# Minibinder variants against a Saccharomonospora phosphopantetheine-containing protein

The target is a phosphopantetheine-containing protein from Saccharomonospora, or possibly one domain of it.

Target sequence: MSDPDISMEELGELLSSSSGVRVDTAELTAATTFDDLGLDSLAVLGVITAIERNRGVVLPPEAQETRSVREFLTILNDTLRKAA

Starting minibinder: NNSSEEEEIEEKEIKELIKQILKVIPPIEKLLERLEEVSKSEEVKKEVERAKKILSIYYDSKEFLSKERHKRILKALRKEKKTLEKILEEELN

Modelled complex:
């Protein structure tokens, strides 16, 4: 457990479990947006809320404002590394 | 300096935000029930499921969330309530 980072695959699983919509992690690309996955801002807020509860971190406002799943993951992992 | 005093003020503000959120949830739940009864749209069904999920996550999380997260949830739920009201009006006529 030396790496606090969440992988894209793990993020896909979090998106699926927190949104009620199945996310196929094999189809996620650098260009994939939340809109591409059918996830609106409320769904993203729910994902953020679950992460904050589960990891005991506070994500910055930019996490809710980004459209890109990859950019969200970068923000998330940056937050997790600073909290470690 | 008074970091303990700041923590008490922060805690009071969070409790007030939780109270406001808990007041907005029952009207949303009623709208979700009505939409489940009347809508045949897959898009509406997805909206209902997403809203239910956020409510469930909030109930599980509320004691652990920051003040900022509570503020954003309250804003999002007030907006969601208005969205659901509009969707229901469109479904009924």
């Amino acid at each position: 457990m030396s790496d606090p980072d969440i992988s894209m695959e793990e993020l896909g699983e979090l998106l699926s479990s927190s949104s009620g919509v199945r996310v196929d992690t094999a189809e996620l690309t650098a260009a994939t947006t939340f809109d591409d996955l059918g996830l609106d801002s409320l769904a993203v807020l729910g994902v953020i809320t679950a992460i904050e509860r589960n990891r005991g971190v506070v994500l910055p406002p930019e996490a809710q404002e980004t459209r890109s799943v990859r950019e969200f993951l970068t923000i998330l992992n940056d937050t997790l590394r600073k909290a470690a | 300096n008074n970091s303990s005093e700041e923590e008490e003020i922060e805690e009071k503000e969070i409790k007030e935000l939780i109270k406001q959120i808990l007041k907005v949830i029952p009207p949303i739940e009623k709208l979700l029930e009505r939409l489940e009864e009347v809508s045949k749209s897959e898009e509406v069904k997805k909206e209902v499921e997403r809203a239910k999920k956020i409510l469930s996550i909030y109930y599980d999380s509320k004691e652990f969330l920051s003040k900022e997260r509570h503020k954003r949830i309250l804003k999002a739920l007030r907006k969601e309530k208005k969205t659901l009201e509009k969707i229901l009006e469109e479904e009924l006529n």

All structures and binding outcomes here are computed predictions, and none is an experimental measurement.

## Round 1: R69→E and E80→V

R69→E with E80→V is flagged for a large predicted loss of affinity against the starting sequence, which is the initial working design. On binder helix 3, R69 lies against target I48 and forms a salt bridge with target E52, while E80 touches target L42. The variant has no reliable docked structure. A glutamate facing E52 would plausibly be repelled, though the two mutations are not separated here.

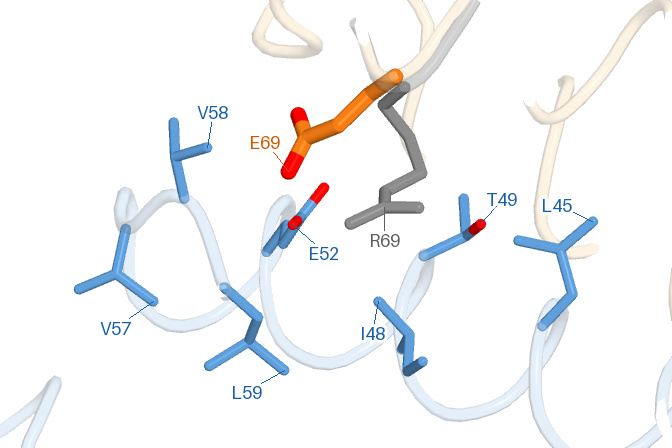
R69→E near target I48 and E52, with the variant laid onto the earlier pose, the old side chain gray, the new one orange and target residues blue. Here and below, any dashes link polar atoms that lie close in one sampled model; only those that persist from model to model count as bonds in the text.

## Round 2: R72→Y

When R72→Y is introduced into the working design, predicted binding is greatly weakened. R72, on binder helix 3, hydrogen-bonds to target Q64, and with tyrosine there the binder cannot be placed with confidence. A rigid aromatic ring may fit poorly where a flexible chain can adjust.

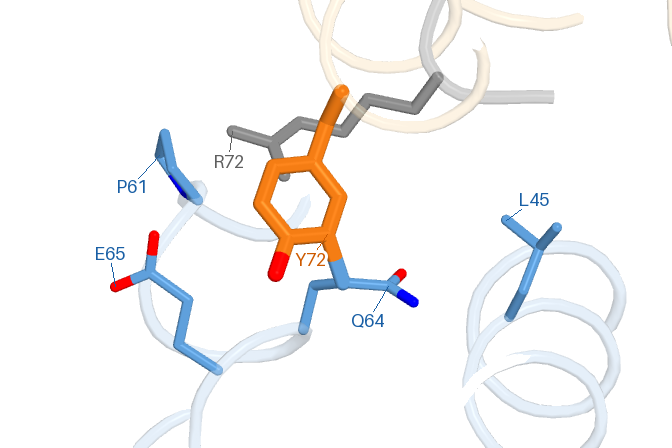
R72→Y beside target L45, P61, Q64 and E65.

## Round 3: I57→N and S61→Y

I57→N with S61→Y is predicted to be highly detrimental to binding. On binder helix 2, I57 nestles among target S18, G46, T49 and A50, and S61 meets target R53. No dependable binding mode emerges for the variant. Asparagine may be too polar for the first site, tyrosine too bulky for the second, or both.

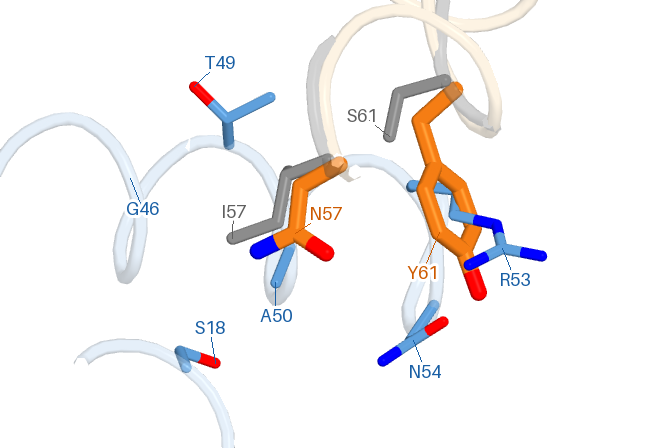
I57→N and S61→Y laid onto the earlier pose, with target S18, G46, T49, A50 and R53.

## Round 4: A51→L

Set against the working design, the A51→L variant is far inferior in predicted binding. A51, on binder helix 2, only grazes target L42, and the leucine variant does not dock convincingly. Although leucine could in principle add hydrophobic contact, the result suggests there is little room for it.

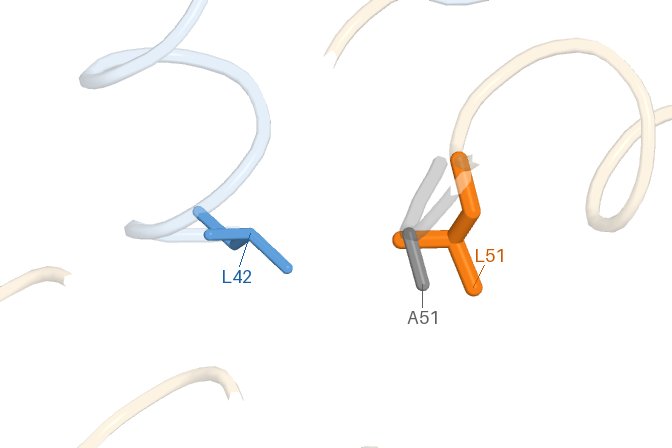
A51→L next to target L42.

## Round 5: R69→K and R72→K

R69→K with R72→K is flagged for a steep drop in predicted affinity. The two helix 3 arginines engage target E52 and Q64 respectively, whereas the lysine version has no trustworthy pose. Positive charge alone therefore seems insufficient. Arginine's longer reach and broader hydrogen-bonding group may matter at one or both positions.

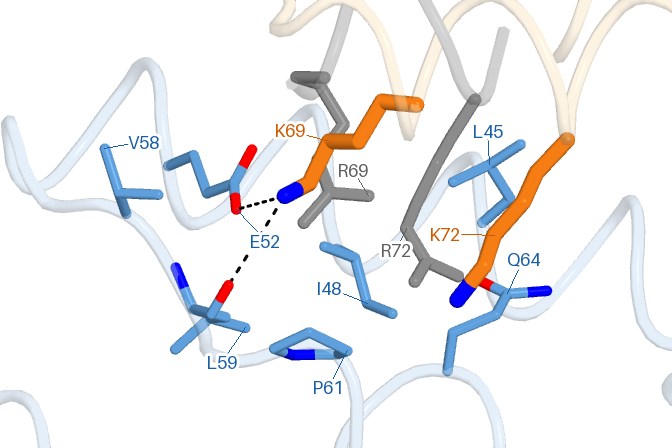
R69→K and R72→K with target L45, I48, E52 and Q64.

## Round 6: L65→K

With L65→K in the working design, modelled binding is much weaker. L65 sits in the binder loop between helices 2 and 3 and rests on target T49. The variant's placement is uncertain, but replacing a nonpolar contact with a charge that prefers water is a likely cost.

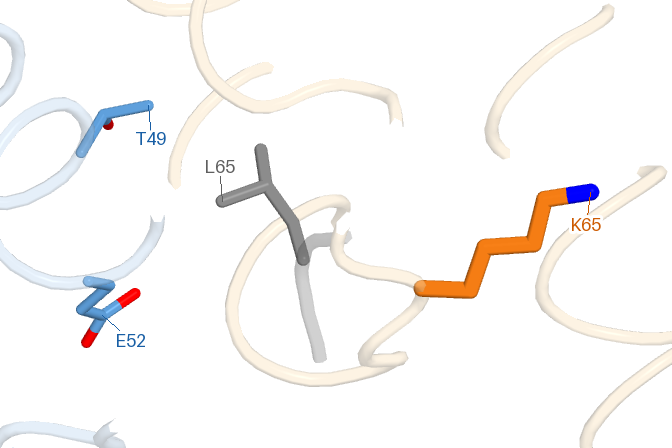
L65→K laid onto the earlier pose, near target T49 and E52.

## Round 7: I57→T

I57→T is expected to be strongly detrimental to binding. The binder's isoleucine covers target S18, G46, T49 and A50, and threonine yields no credible complex. Threonine keeps the branched shape but is shorter and carries a hydroxyl, so this patch appears to need nonpolar bulk. That reading also fits round 3.

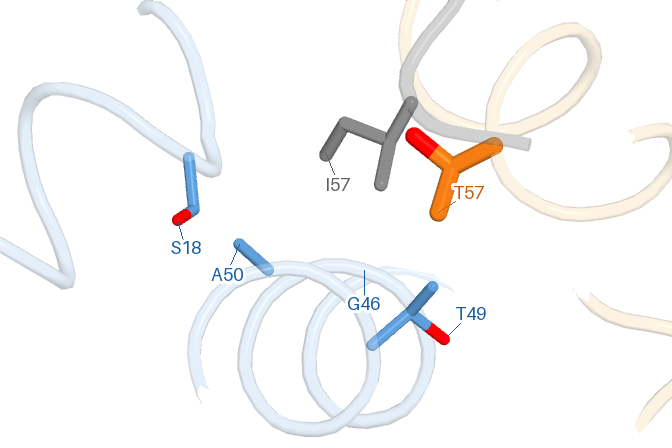
I57→T among target S18, G46, T49 and A50.

## Round 8: R69→M

The R69→M variant falls far below the working design in computed binding. Methionine offers a long chain that could lie along target I48, but it cannot replace the salt bridge to target E52, and its pose is unresolved. This single mutation points to the arginine's charged tip as important.

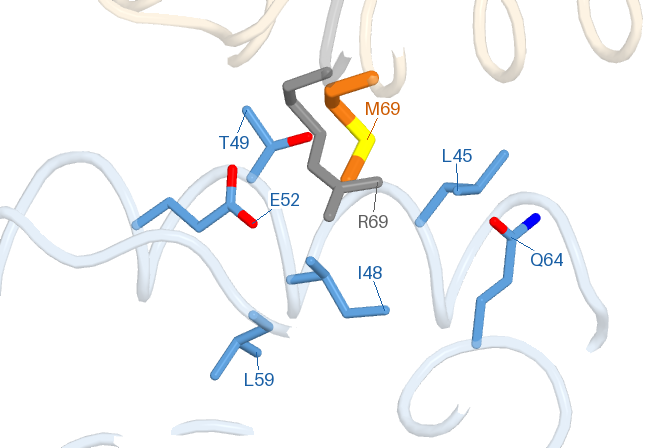
R69→M facing target L45, I48 and E52.

## Round 9: A51→Y

A51→Y is flagged for a major predicted affinity loss. The slight contact between binder A51 and target L42 gives way to a complex that cannot be modelled reliably. Leucine and tyrosine fare alike here, which suggests a limit on size, either at the interface or within the binder's own fold.

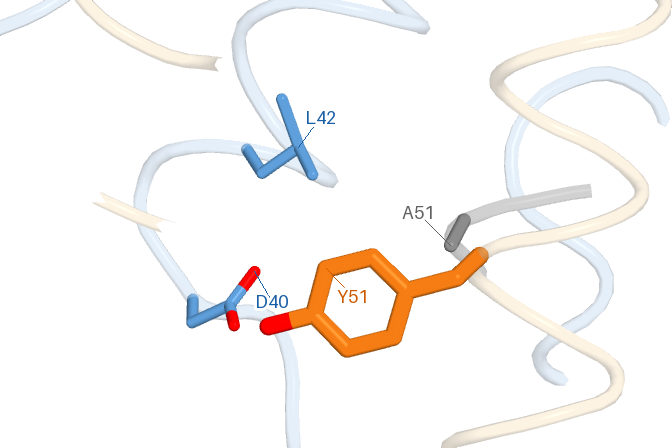
A51→Y near target D40 and L42.

## Round 10: I54→Q

Introducing I54→Q sharply weakens predicted binding. I54, on binder helix 2, presses against target L42 and L45, while the glutamine variant finds no well-defined position on the target. Leucine side chains offer an amide no hydrogen-bonding partner, which probably explains the loss. The working design is still the starting sequence.

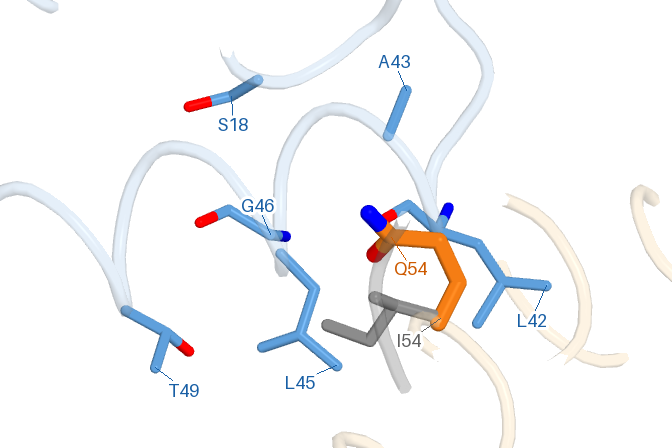
I54→Q with target L42, L45 and G46.

## Round 11: E47→R

E47→R is predicted to be beneficial for binding. E47, on binder helix 2, holds a negative charge close to that of target D40. The arginine only brushes D40, so the gain more likely reflects relief of repulsion than a new bond. Elsewhere, binder R50 gains contact with target V21, and binder R69 with target L45. E47→R is carried into the working design.

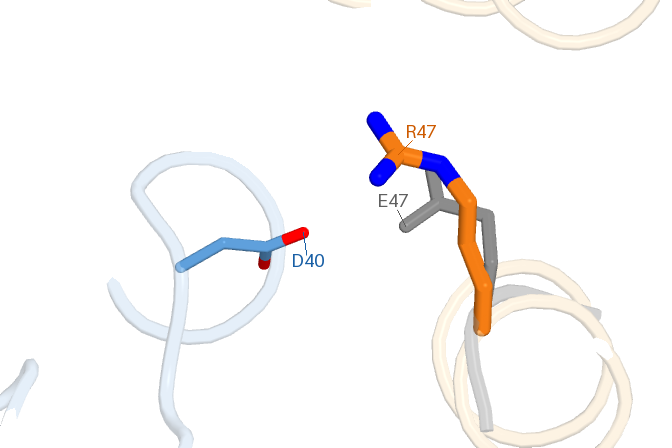
E47→R beside target D40.

## Round 12: F64→Y and R69→N

Compared with the updated working design, the variant with F64→Y and R69→N is far inferior in predicted binding. At binder loop position 64, either ring leans on target R53. Binder N69 still touches target E52, but a hydrogen bond replaces the salt bridge, and the arginine's contacts with target L45, I48 and Q64 disappear. The contacts make R69→N the likelier cause, although a cost from F64→Y cannot be excluded.

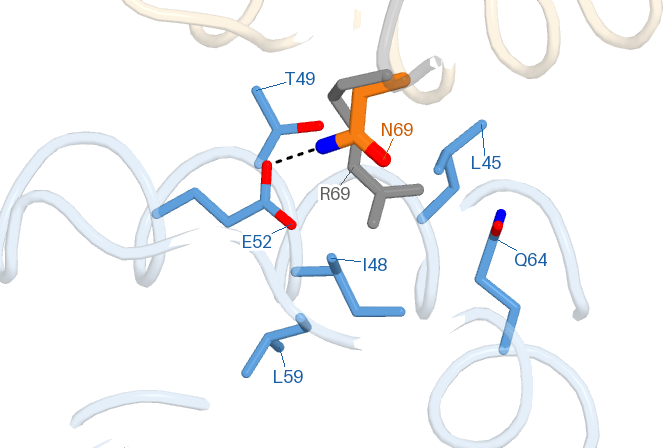
R69→N with target L45, I48, E52 and Q64.

## Round 13: E80→R

E80→R is flagged for a large loss of computed affinity. The new arginine on binder helix 3 keeps the contact with target L42 and forms a salt bridge to target D40. However, the pose shifts, and binder R50 loses its own bridge to D40. Binder K53 also parts from target S18, and binder I57 from target A50.

New contacts, such as binder L77 with target L42, apparently do not compensate. R80 may compete with R50 for the same carboxylate and pull the binder out of register.

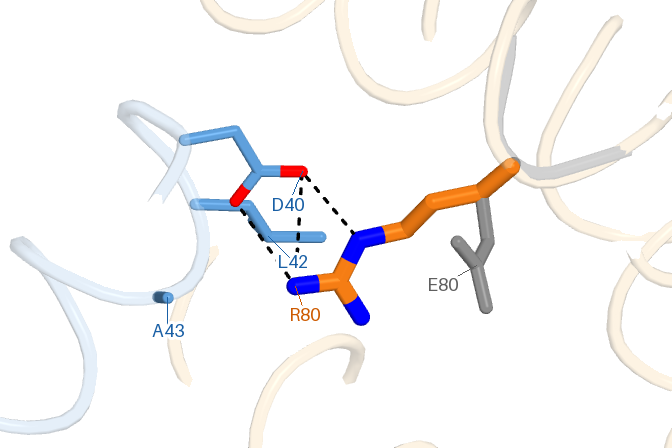
E80→R near target D40, L42 and A43, with the old binder laid onto the new pose.

## Round 14: L55→I and R72→V

When L55→I and R72→V enter the working design, predicted binding improves. Position 55, on binder helix 2, has no consistent target contact with either side chain. At binder position 72, valine gives up the arginine's contacts with target Q64 and settles against target L45. Binder R50 adds packing against target D40, as does binder I54 against L45, while binder R69 lets go of target L45, I48 and Q64.

A compact nonpolar group beside L45 is a plausible benefit, but L55→I could also act through the binder's fold. Both mutations are carried forward.

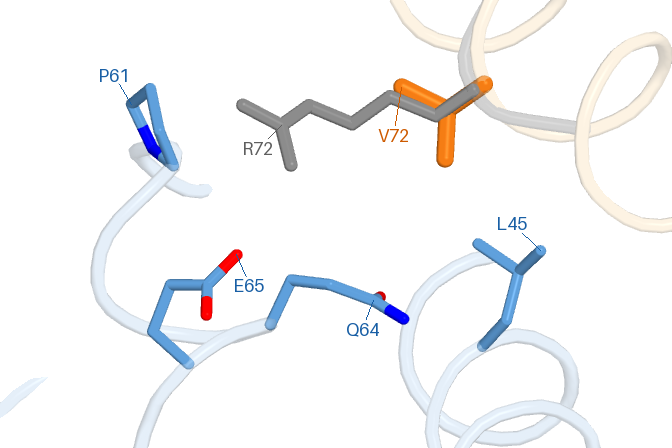
R72→V with target L45, P61, Q64 and E65.

## Round 15: R50→N and S66→L

R50→N with S66→L is expected to be very detrimental to binding. On binder helix 2, R50 forms a salt bridge with target D40, whereas the shorter, neutral asparagine touches target A43 instead. In the binder loop, L66 makes fuller contact with target V58 than serine does. Binder R47 takes up a bridge to D40 without rescuing the variant. As in round 13, losing the R50 bridge is a likely cause, though neither mutation is tested alone.

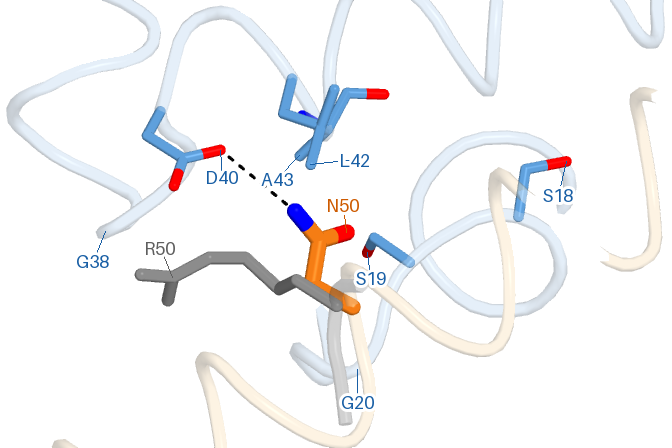
R50→N near target G38, D40, L42 and A43.

## Round 16: R47→K and R69→F

Set against the working design, the variant with R47→K and R69→F has much poorer predicted binding. Lysine preserves the charge of binder position 47, at the fringe of target D40, but phenylalanine cannot reproduce the bridge from binder R69 to target E52. No reliable pose is obtained. Round 8 makes R69→F the stronger suspect.

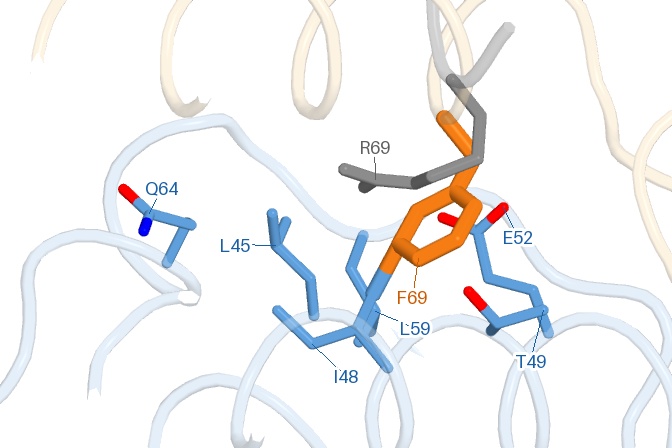
R69→F facing target I48, E52 and L59.

## Round 17: I54→F

I54→F is flagged for a predicted affinity gain. Binder F54 meets the same target residues as the isoleucine it replaces, L42, L45 and G46, so new partners do not explain the result. The broad ring may fill the space beside the glycine and between the leucines more completely. I54→F joins the working design.

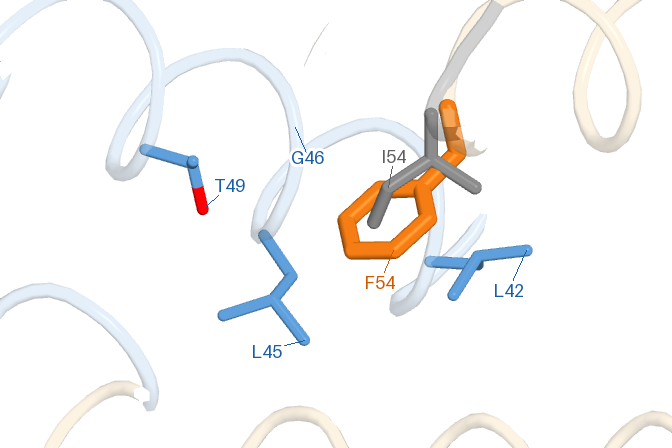
I54→F against target L42, L45, G46 and T49.

## Round 18: V72→M

Introducing V72→M leaves predicted binding essentially unchanged. The binder's valine touches target L45, while the longer methionine reaches target Q64 instead. One contact seems to offset the other, and the working design keeps V72.

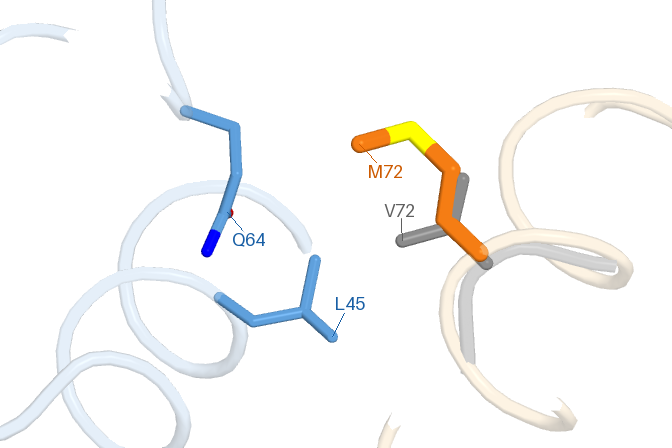
V72→M with target L45 and Q64.

## Round 19: F54→L and S66→M

F54→L with S66→M is predicted to be detrimental to binding. Binder L54 retains target L42 and L45 but no longer reaches G46. Binder M66 gains packing on target V58, and binder R69 loses a hydrogen bond to the backbone of target L59. Reduced coverage at position 54 would agree with round 17, but the loop mutation may contribute too. Neither is kept.

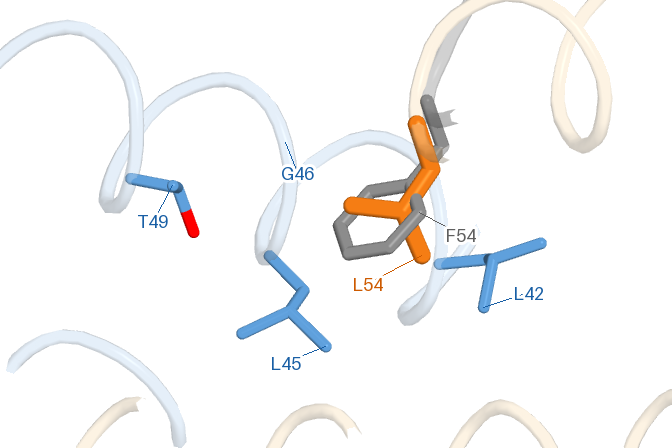
F54→L against target L42, L45, G46 and T49.

## E47→R, I54→F, L55→I and R72→V together

The best design in the series carries these four mutations, and its predicted binding is far better than that of the start.

Final sequence: NNSSEEEEIEEKEIKELIKQILKVIPPIEKLLERLEEVSKSEEVKKRVERAKKFISIYYDSKEFLSKERHKVILKALRKEKKTLEKILEEELN

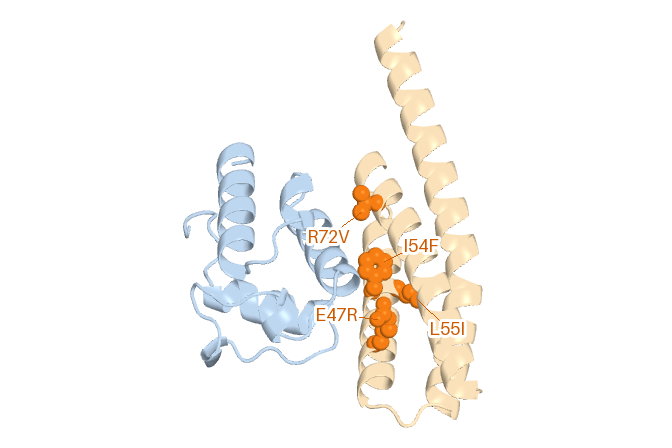
The whole final complex, with the target pale blue, the binder pale orange and side chains that differ from the start as orange spheres.

The predictions favor a nonpolar center over the target helix that carries L42, L45, G46 and T49. Among the residues tried, phenylalanine does best at binder position 54, isoleucine at 57 and leucine at 65. Binder I73 and V72 add cover for target L45, and methionine serves about as well at 72.

On either side, the predictions favor arginines paired with the target's acids: binder R50 with D40, and binder R69 with E52. These arginines also hydrogen-bond to the target backbone at G38 and L59, respectively. Near D40, binder position 47 does better as arginine than as glutamate. Binder K53 against target S17 to S19, and binder S61 and F64 against target R53, extend the modelled interface, though their individual contributions are untested.

The changes to avoid, by these predictions, are polar or charged residues at binder positions 54, 57 and 65, bulky replacements for A51, tyrosine at 72, and the loss of R69 or probably R50. Arginine at 80 is also disfavored, apparently because its new salt bridge displaces an existing one.